A nanobody against rhodocetin subunit gamma

A tryptophan in a surface loop is the landmark of this site on snaclec rhodocetin subunit gamma, a venom protein of the pit viper Calloselasma rhodostoma. Its broad aromatic ring comes directly after an arginine, putting a nonpolar surface beside a positive charge.

The target sequence: FNCLPGWSAYDQHCYQAFNEPKTWDEAERFCTEQAKRGHLVSIGSDGEADFVAQLVTNNIKRPELYVWIGLRDRRKEQQCSSEWSMSASIIYVNWNTGESQMCQGLARWTGFRKWDYSDCQAKNPFVCKFPSEC

The starting nanobody: EVQLVESGGGLVQPGGSLTLSCAASGSVSNILMKAWYRQAPGKKRELVAEISKDVPPDYMDSVKGRFTISRDNAKNSVYLQMNSLRAEDTAVYYCAAVFRRGGGPPYLHWGQGTLVTVSS

Predicted starting complex, target first:
Amino acid sequence: FNCLPGWSAYDQHCYQAFNEPKTWDEAERFCTEQAKRGHLVSIGSDGEADFVAQLVTNNIKRPELYVWIGLRDRRKEQQCSSEWSMSASIIYVNWNTGESQMCQGLARWTGFRKWDYSDCQAKNPFVCKFPSEC
Amino acid sequence: EVQLVESGGGLVQPGGSLTLSCAASGSVSNILMKAWYRQAPGKKRELVAEISKDVPPDYMDSVKGRFTISRDNAKNSVYLQMNSLRAEDTAVYYCAAVFRRGGGPPYLHWGQGTLVTVSS
Repeated sequence: FNCLPGWSAYDQHCYQAFNEPKTWDEAERFCTEQAKRGHLVSIGSDGEADFVAQLVTNNIKRPELYVWIGLRDRRKEQQCSSEWSMSASIIYVNWNTGESQMCQGLARWTGFRKWDYSDCQAKNPFVCKFPSEC
Repeated sequence: EVQLVESGGGLVQPGGSLTLSCAASGSVSNILMKAWYRQAPGKKRELVAEISKDVPPDYMDSVKGRFTISRDNAKNSVYLQMNSLRAEDTAVYYCAAVFRRGGGPPYLHWGQGTLVTVSS
């Protein structure tokens, strides 16, 4: 009842799957723009995993091997206790690590029920999540 | 490493049938998923059918009810039965496997392709 049109409700949160492939960073930014305290989906239970897998299966019509999820601790998914994203410019540190960052997604060969990692620069469909209330 | 070899392509009339085969050899225990893709002239390569251990086979919408993916684990082979073929099914068909190498992300490995032509 508390979700925007087109969003699906589960356990006090709202979810939507998006087909347009984006890098992990692009997808996270997109989710933050869709609703207050929106993020790439976090999954903290088998019930939530089943719900998200079904949502992906019903709504993602793309051939990609992954659907992006967010790697957030459940405690960090609390939208009312902010980690202030106040200054992206302060976080700018230009080390040449030479290592690709790995991001996590729902793996197609598991029916999108289990996670695996992929290059964060790969473009994949994704699922956004936000709390229905705070 | 995995090797994938396709066979069974050819010329067929509209409404006809054809069976594609893909034999896998090498490190076959590292394969997570098997699939058929196709690429028609001037189009992007697209996923046609897929099969994995724990997930039912799935198909692109335009081939549902006409194509069937199956496997024979004893022969390390995957098949694509194509029925009621149409001109728009003309393409090079590729066998593909999702293959894990060590601790890194899985890769999509490709066969060489086999041409299917549907023409009167």

Every structure and binding effect described here was computed, not measured. Residues are numbered sequentially along each chain, not by an antibody scheme.

At the start, the binder's three variable loops, CDR1 to CDR3, gathered around that tryptophan, target W109, while binder E50 formed a salt bridge with target R108. Each step altered the working design, meaning the best one so far, and was judged against it.

Step 1 was P106→A, at a CDR3 proline that rested against target W109. The variant was predicted to bind more tightly and became the working design. Alanine kept that contact and added a backbone hydrogen bond to target Y66, while binder P105 reached target S118 and binder L108 met target L65. Proline has no amide hydrogen to donate, so freeing the backbone probably helped.

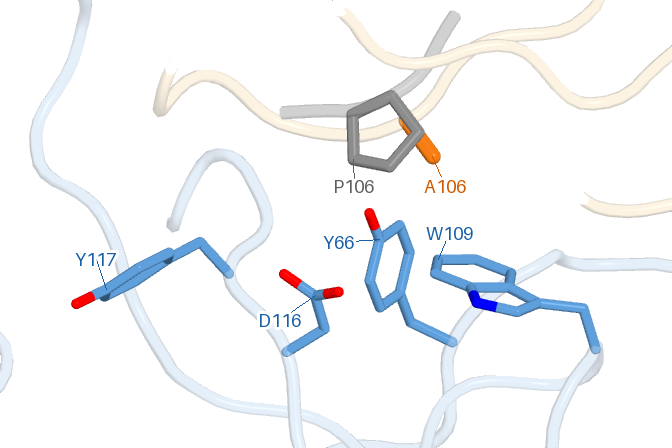
P106→A is shown with the old side chain in gray, the new one in orange, and target Y66, W109, D116 and Y117 in blue. Only one of the repeated predictions is pictured each time, with dashes for its possible hydrogen bonds; the description keeps to bonds found in a majority of the models.

Step 2, G103→T, replaced a CDR3 glycine that now only grazed target N96 and Y117. Predicted binding was about the same, and glycine stayed. The threonine found no lasting partner, which may be why it added nothing.

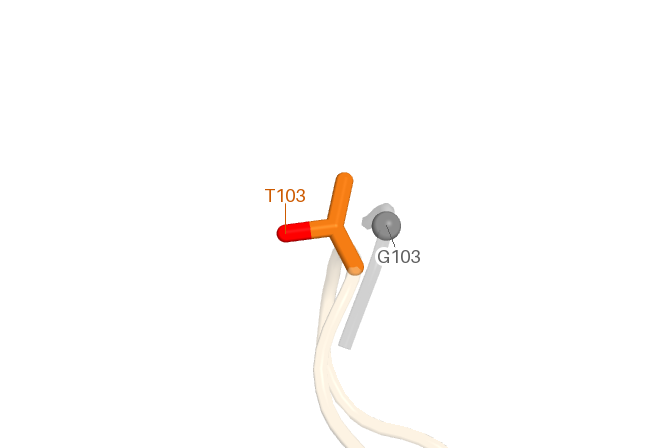
G103→T is shown with no target residue near enough to draw.

Step 3 combined V28→I + M33→L + S52→A + V55→I. In CDR1, V28 had no stable contact and M33 lay against target R108 and W109. In CDR2, S52 hydrogen-bonded to the W109 backbone and V55 touched target T110. Modelled affinity hardly moved, so none was kept. Leucine covered the same residues as methionine and I55 extended to target G111, but A52 lost the hydrogen bond. Small gains and losses may have cancelled.

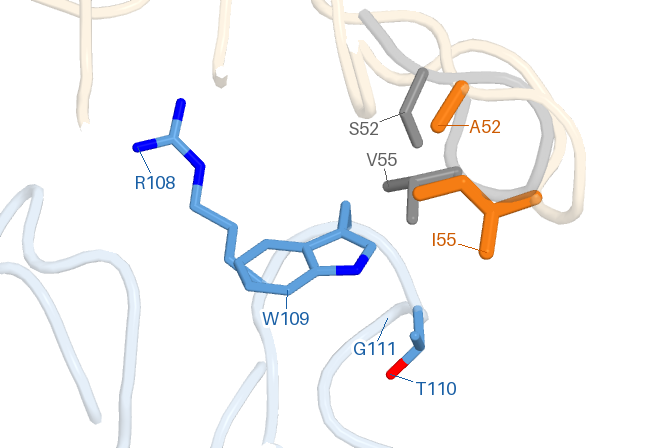
V55→I and S52→A are shown beside target R108, W109, T110 and G111.

In step 4, S52→I + D54→I + G104→T replaced the same serine, a CDR2 aspartate that brushed target W109, and a CDR3 glycine that brushed target N96. This design was predicted to bind more weakly and was dropped. I52 lay against W109 without the hydrogen bond, and I54 met target T110 as binder V55 lost it. The added bulk seems to have traded contacts without improving the fit.

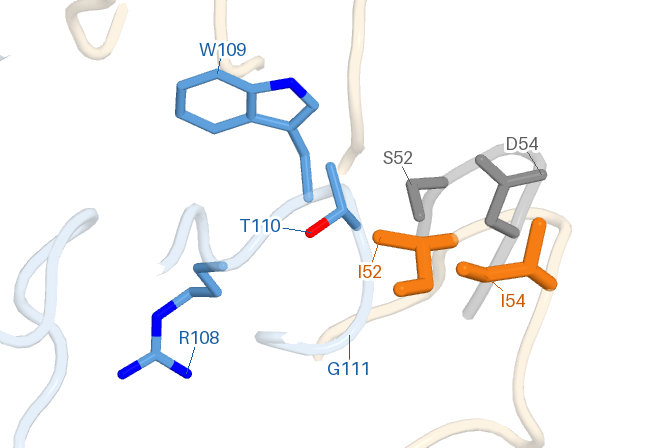
S52→I and D54→I are shown with target R108, W109, T110 and G111.

Step 5 was M33→W + V98→Y + A106→I. All the old residues touched target W109, with M33 also on target R108, V98 of CDR3 on target L65, and A106 bonded to target Y66. The prediction was for much weaker binding, and the set was discarded. The nanobody could not be placed reliably on the target. Enlarging so many neighbors of the tryptophan plausibly left it no room.

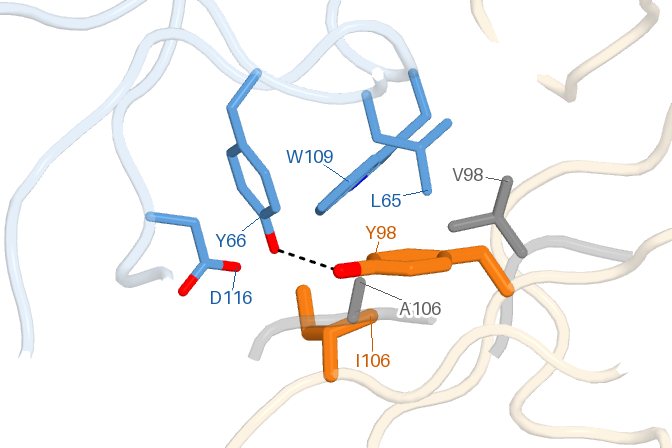
V98→Y and A106→I are shown among target L65, Y66, W109 and D116.

Step 6, M33→N + D54→W + A106→V, again changed the methionine and alanine flanking target W109, along with the aspartate that skimmed it. The variant was expected to bind far more weakly and was set aside. No trustworthy arrangement of the complex emerged. Lost nonpolar cover at binder position 33 or crowding elsewhere could have been responsible.

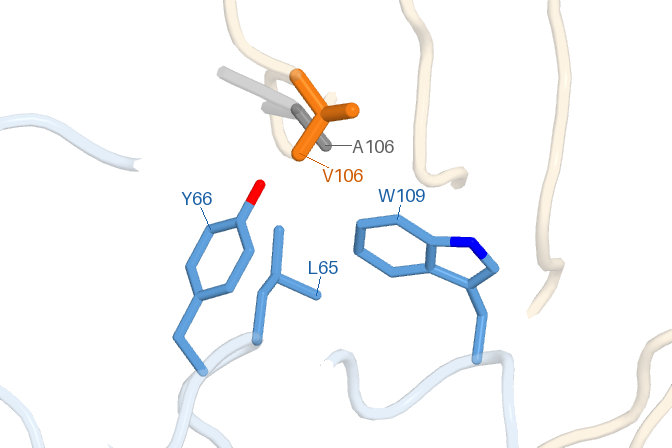
A106→V is shown near target L65, Y66 and W109.

Step 7 made V55→I + G103→N + L108→E. Binder V55 touched target T110, G103 grazed target N96 and Y117, and L108 in CDR3 leaned on target L65. The result was predicted to bind slightly more tightly, and all three were carried forward. I55 stayed on T110, N103 had no stable contact, and binder E108 formed a salt bridge with target R108. That charge pair is the likeliest contributor, though it was not tested alone.

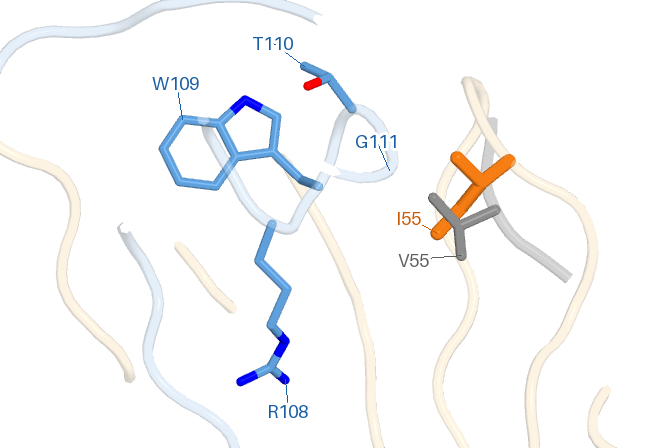
V55→I is shown next to target R108, W109, T110 and G111.

Step 8 was M33→L + S52→Y + R100→Y. Binder M33 and S52 both contacted target W109, and R100 in CDR3 paired with target D116. Computed binding was far weaker, so the working design stood. The complex was too uncertain to read contacts from. Since L33 had been tolerated in step 3, suspicion falls on the tyrosines, one adding bulk beside the tryptophan and the other removing a salt bridge.

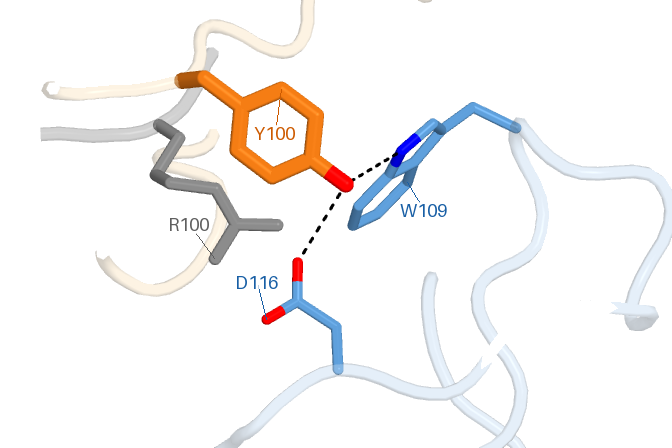
R100→Y is shown with target W109 and D116.

Step 9 brought K34→R + S52→A + R101→G + G102→P. Of these binder residues only S52 engaged the target, through packing and its hydrogen bond at W109. The variant was predicted to bind a little more tightly and became the working design. A52 made only light contact with W109 and the other new residues made no lasting contact, while binder P105 gained target Y66. The glycine and proline may have reshaped CDR3, but the contacts do not settle the cause.

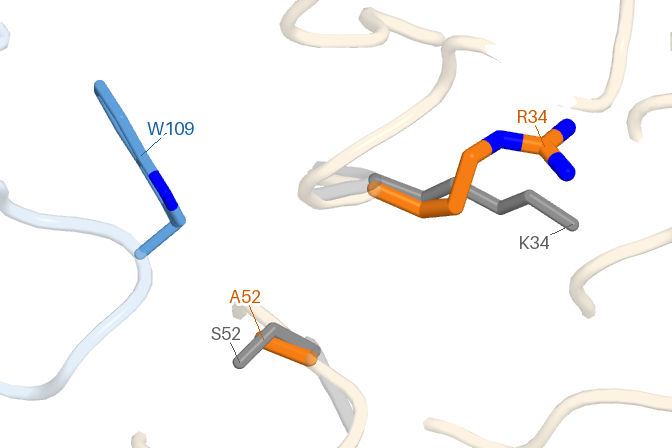
S52→A and K34→R are shown with target W109.

Step 10 tried N30→R + D54→G + I55→V + P105→L. Binder N30 and D54 had no stable contacts, I55 lay on target T110 and G111, and P105 touched target Y66, M102 and S118. Predicted affinity was essentially unchanged, and the set was left behind. V55 held the same partners, L105 lost Y66, and binder D61 gained a salt bridge with target K61, changes that perhaps offset one another.

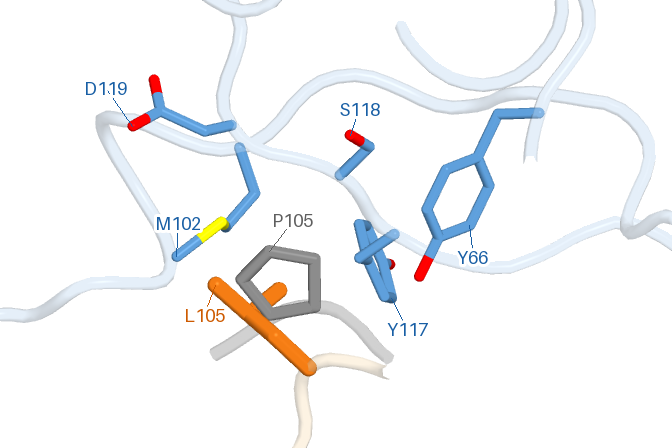
P105→L is shown among target Y66, M102, Y117, S118 and D119.

Step 11 took N30→R alone, at a CDR1 position without a target partner. It was predicted to bind about as well and was not kept. The arginine also found no partner, so its charge presumably had little to act on.

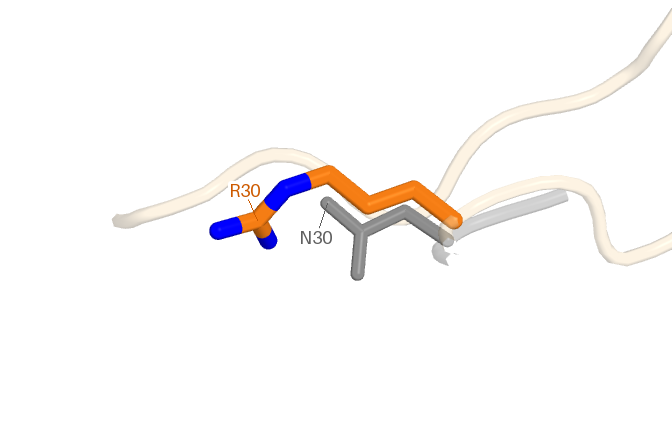
N30→R is shown with no target residue in drawing range.

Step 12, F99→I, changed a CDR3 residue that made no lasting contact with the target. The modelled complex bound slightly more tightly, and the substitution joined the working design. Isoleucine made no stable contact either, so the interface offers no direct explanation.

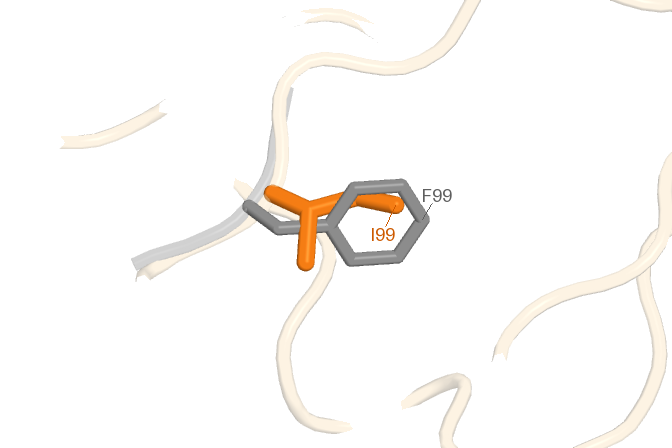
F99→I is shown without target residues, none being close enough.

Step 13 was A106→P, restoring proline where alanine touched target W109 and bonded to target Y66. The reversion was predicted to bind more weakly, so alanine remained. Proline still touched W109, but the backbone hydrogen bond vanished, as did contacts that framework Y37 had been making with target P63 and R108. This mirrors step 1 and supports the idea that the free backbone amide matters.

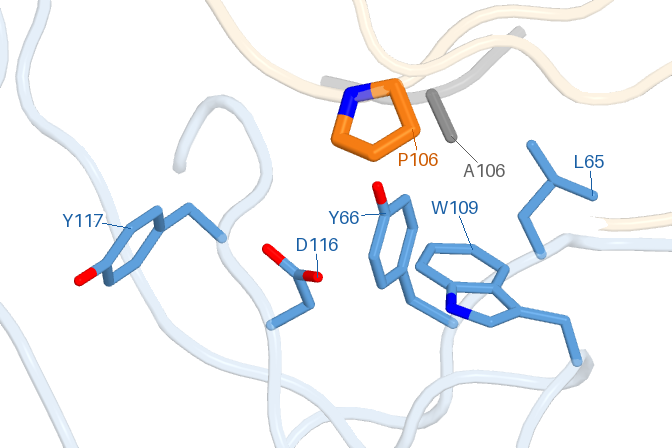
A106→P is shown with target L65, Y66, W109, D116 and Y117.

Step 14 combined L32→M + M33→W + E50→D + Y107→F. Binder L32 and M33 lay on target W109, M33 and E50 engaged target R108, and Y107 skimmed target L65. Binding was computed to be weaker, and the set was rejected. The nanobody shifted: W33 also reached L65 and D50 paired with target R62 as well as R108, but binder Y37 lost its contacts and I55 left target T110. The new interactions apparently did not repay the disturbed fit.

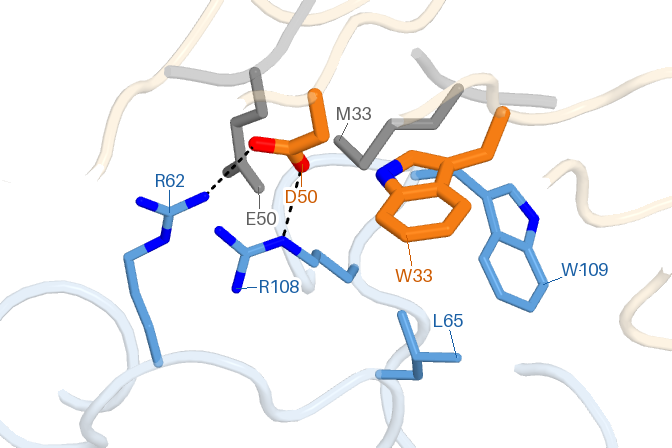
M33→W and E50→D are shown with target R62, L65, R108 and W109.

Step 15 made I55→Q, at the CDR2 residue covering target T110 and G111. Expected affinity stayed level, and isoleucine was retained. Glutamine kept both contacts and hydrogen-bonded to the T110 backbone, a bond that may only have replaced one with water.

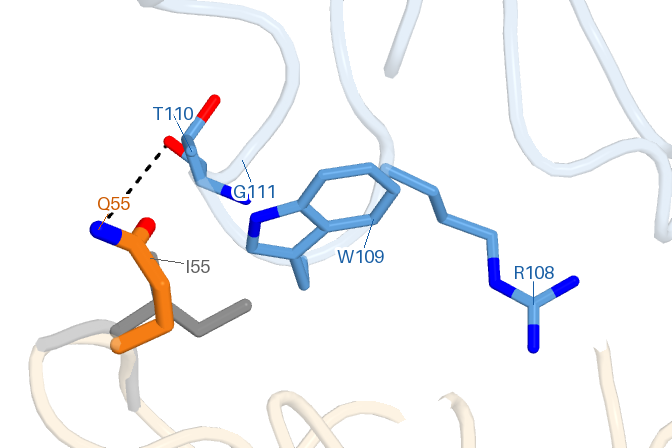
I55→Q is shown beside target R108, W109, T110 and G111.

Step 16, L32→F, changed a CDR1 leucine lying against target W109. There was no clear difference in predicted binding, so leucine stayed. Phenylalanine rested on the same tryptophan, suggesting that this position can accept a ring but gains little from it.

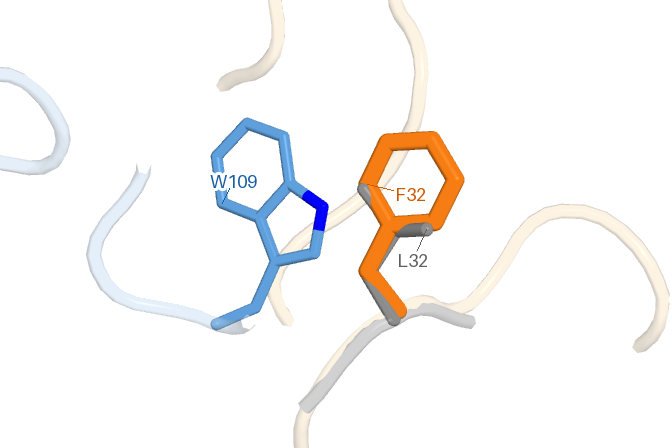
L32→F is shown against target W109.

Step 17 was A106→V alone, at the alanine that contacted target Y66 and W109. The variant was predicted to bind more weakly and was not adopted. Valine kept the backbone hydrogen bond and pressed on both aromatic residues, but binder P105 lost Y66 and binder Y37 lost target P63 and R108. The bond alone seems insufficient, and a branched side chain probably pushes its surroundings out of place.

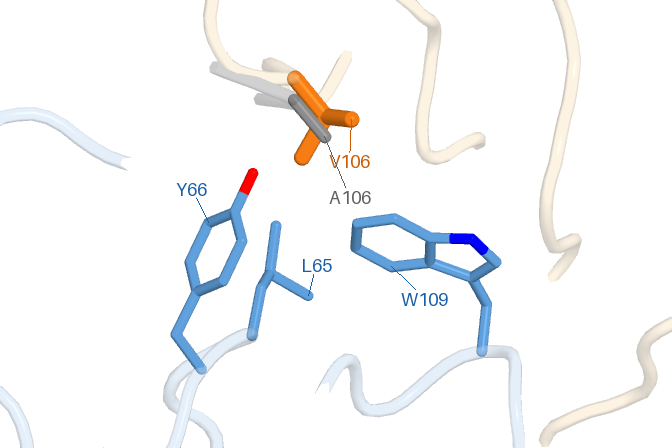
A106→V is shown beside target L65, Y66 and W109.

The best design overall was the one reached in step 12: EVQLVESGGGLVQPGGSLTLSCAASGSVSNILMRAWYRQAPGKKRELVAEIAKDIPPDYMDSVKGRFTISRDNAKNSVYLQMNSLRAEDTAVYYCAAVIRGPNGPAYEHWGQGTLVTVSS

It carried K34→R + S52→A + V55→I + F99→I + R101→G + G102→P + G103→N + P106→A + L108→E. It was predicted to bind far more tightly than the starting nanobody, with moderate confidence in the modelled interface.

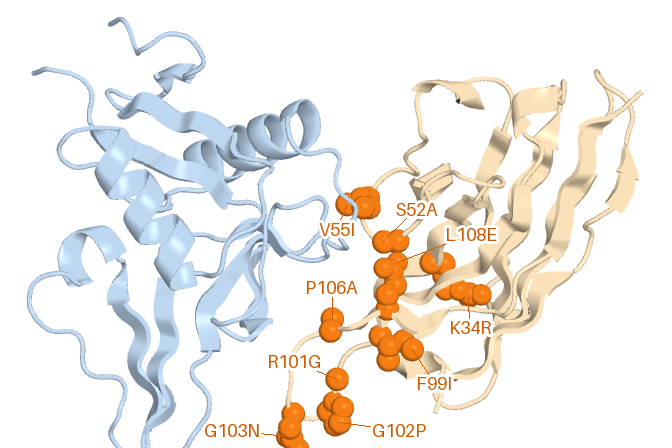
The final complex is shown with the target in pale blue, the binder in pale orange, and side chains that differ from the start as orange spheres.

The predictions favor a binder that surrounds target W109 with modestly sized nonpolar side chains, here L32, M33, V98 and A106. Binder position 106 gave the clearest lesson: alanine beat both proline and valine, probably because it is small and leaves the backbone free to bond with target Y66. Around this core, the favored design matched the target's charges, with binder E50 and E108 facing target R108 and binder R100 facing target D116. Framework Y37 added a hydrogen bond to R108, and binder P105 rested on target Y66 and S118.

Binder position 55, over target T110 and G111, was forgiving, accepting valine, isoleucine or glutamine. The things to avoid are proline or a branched residue at binder position 106 and, less certainly because they were tried only in combinations, bulky replacements at 33, 52 and 98 or loss of the positive charge at 100.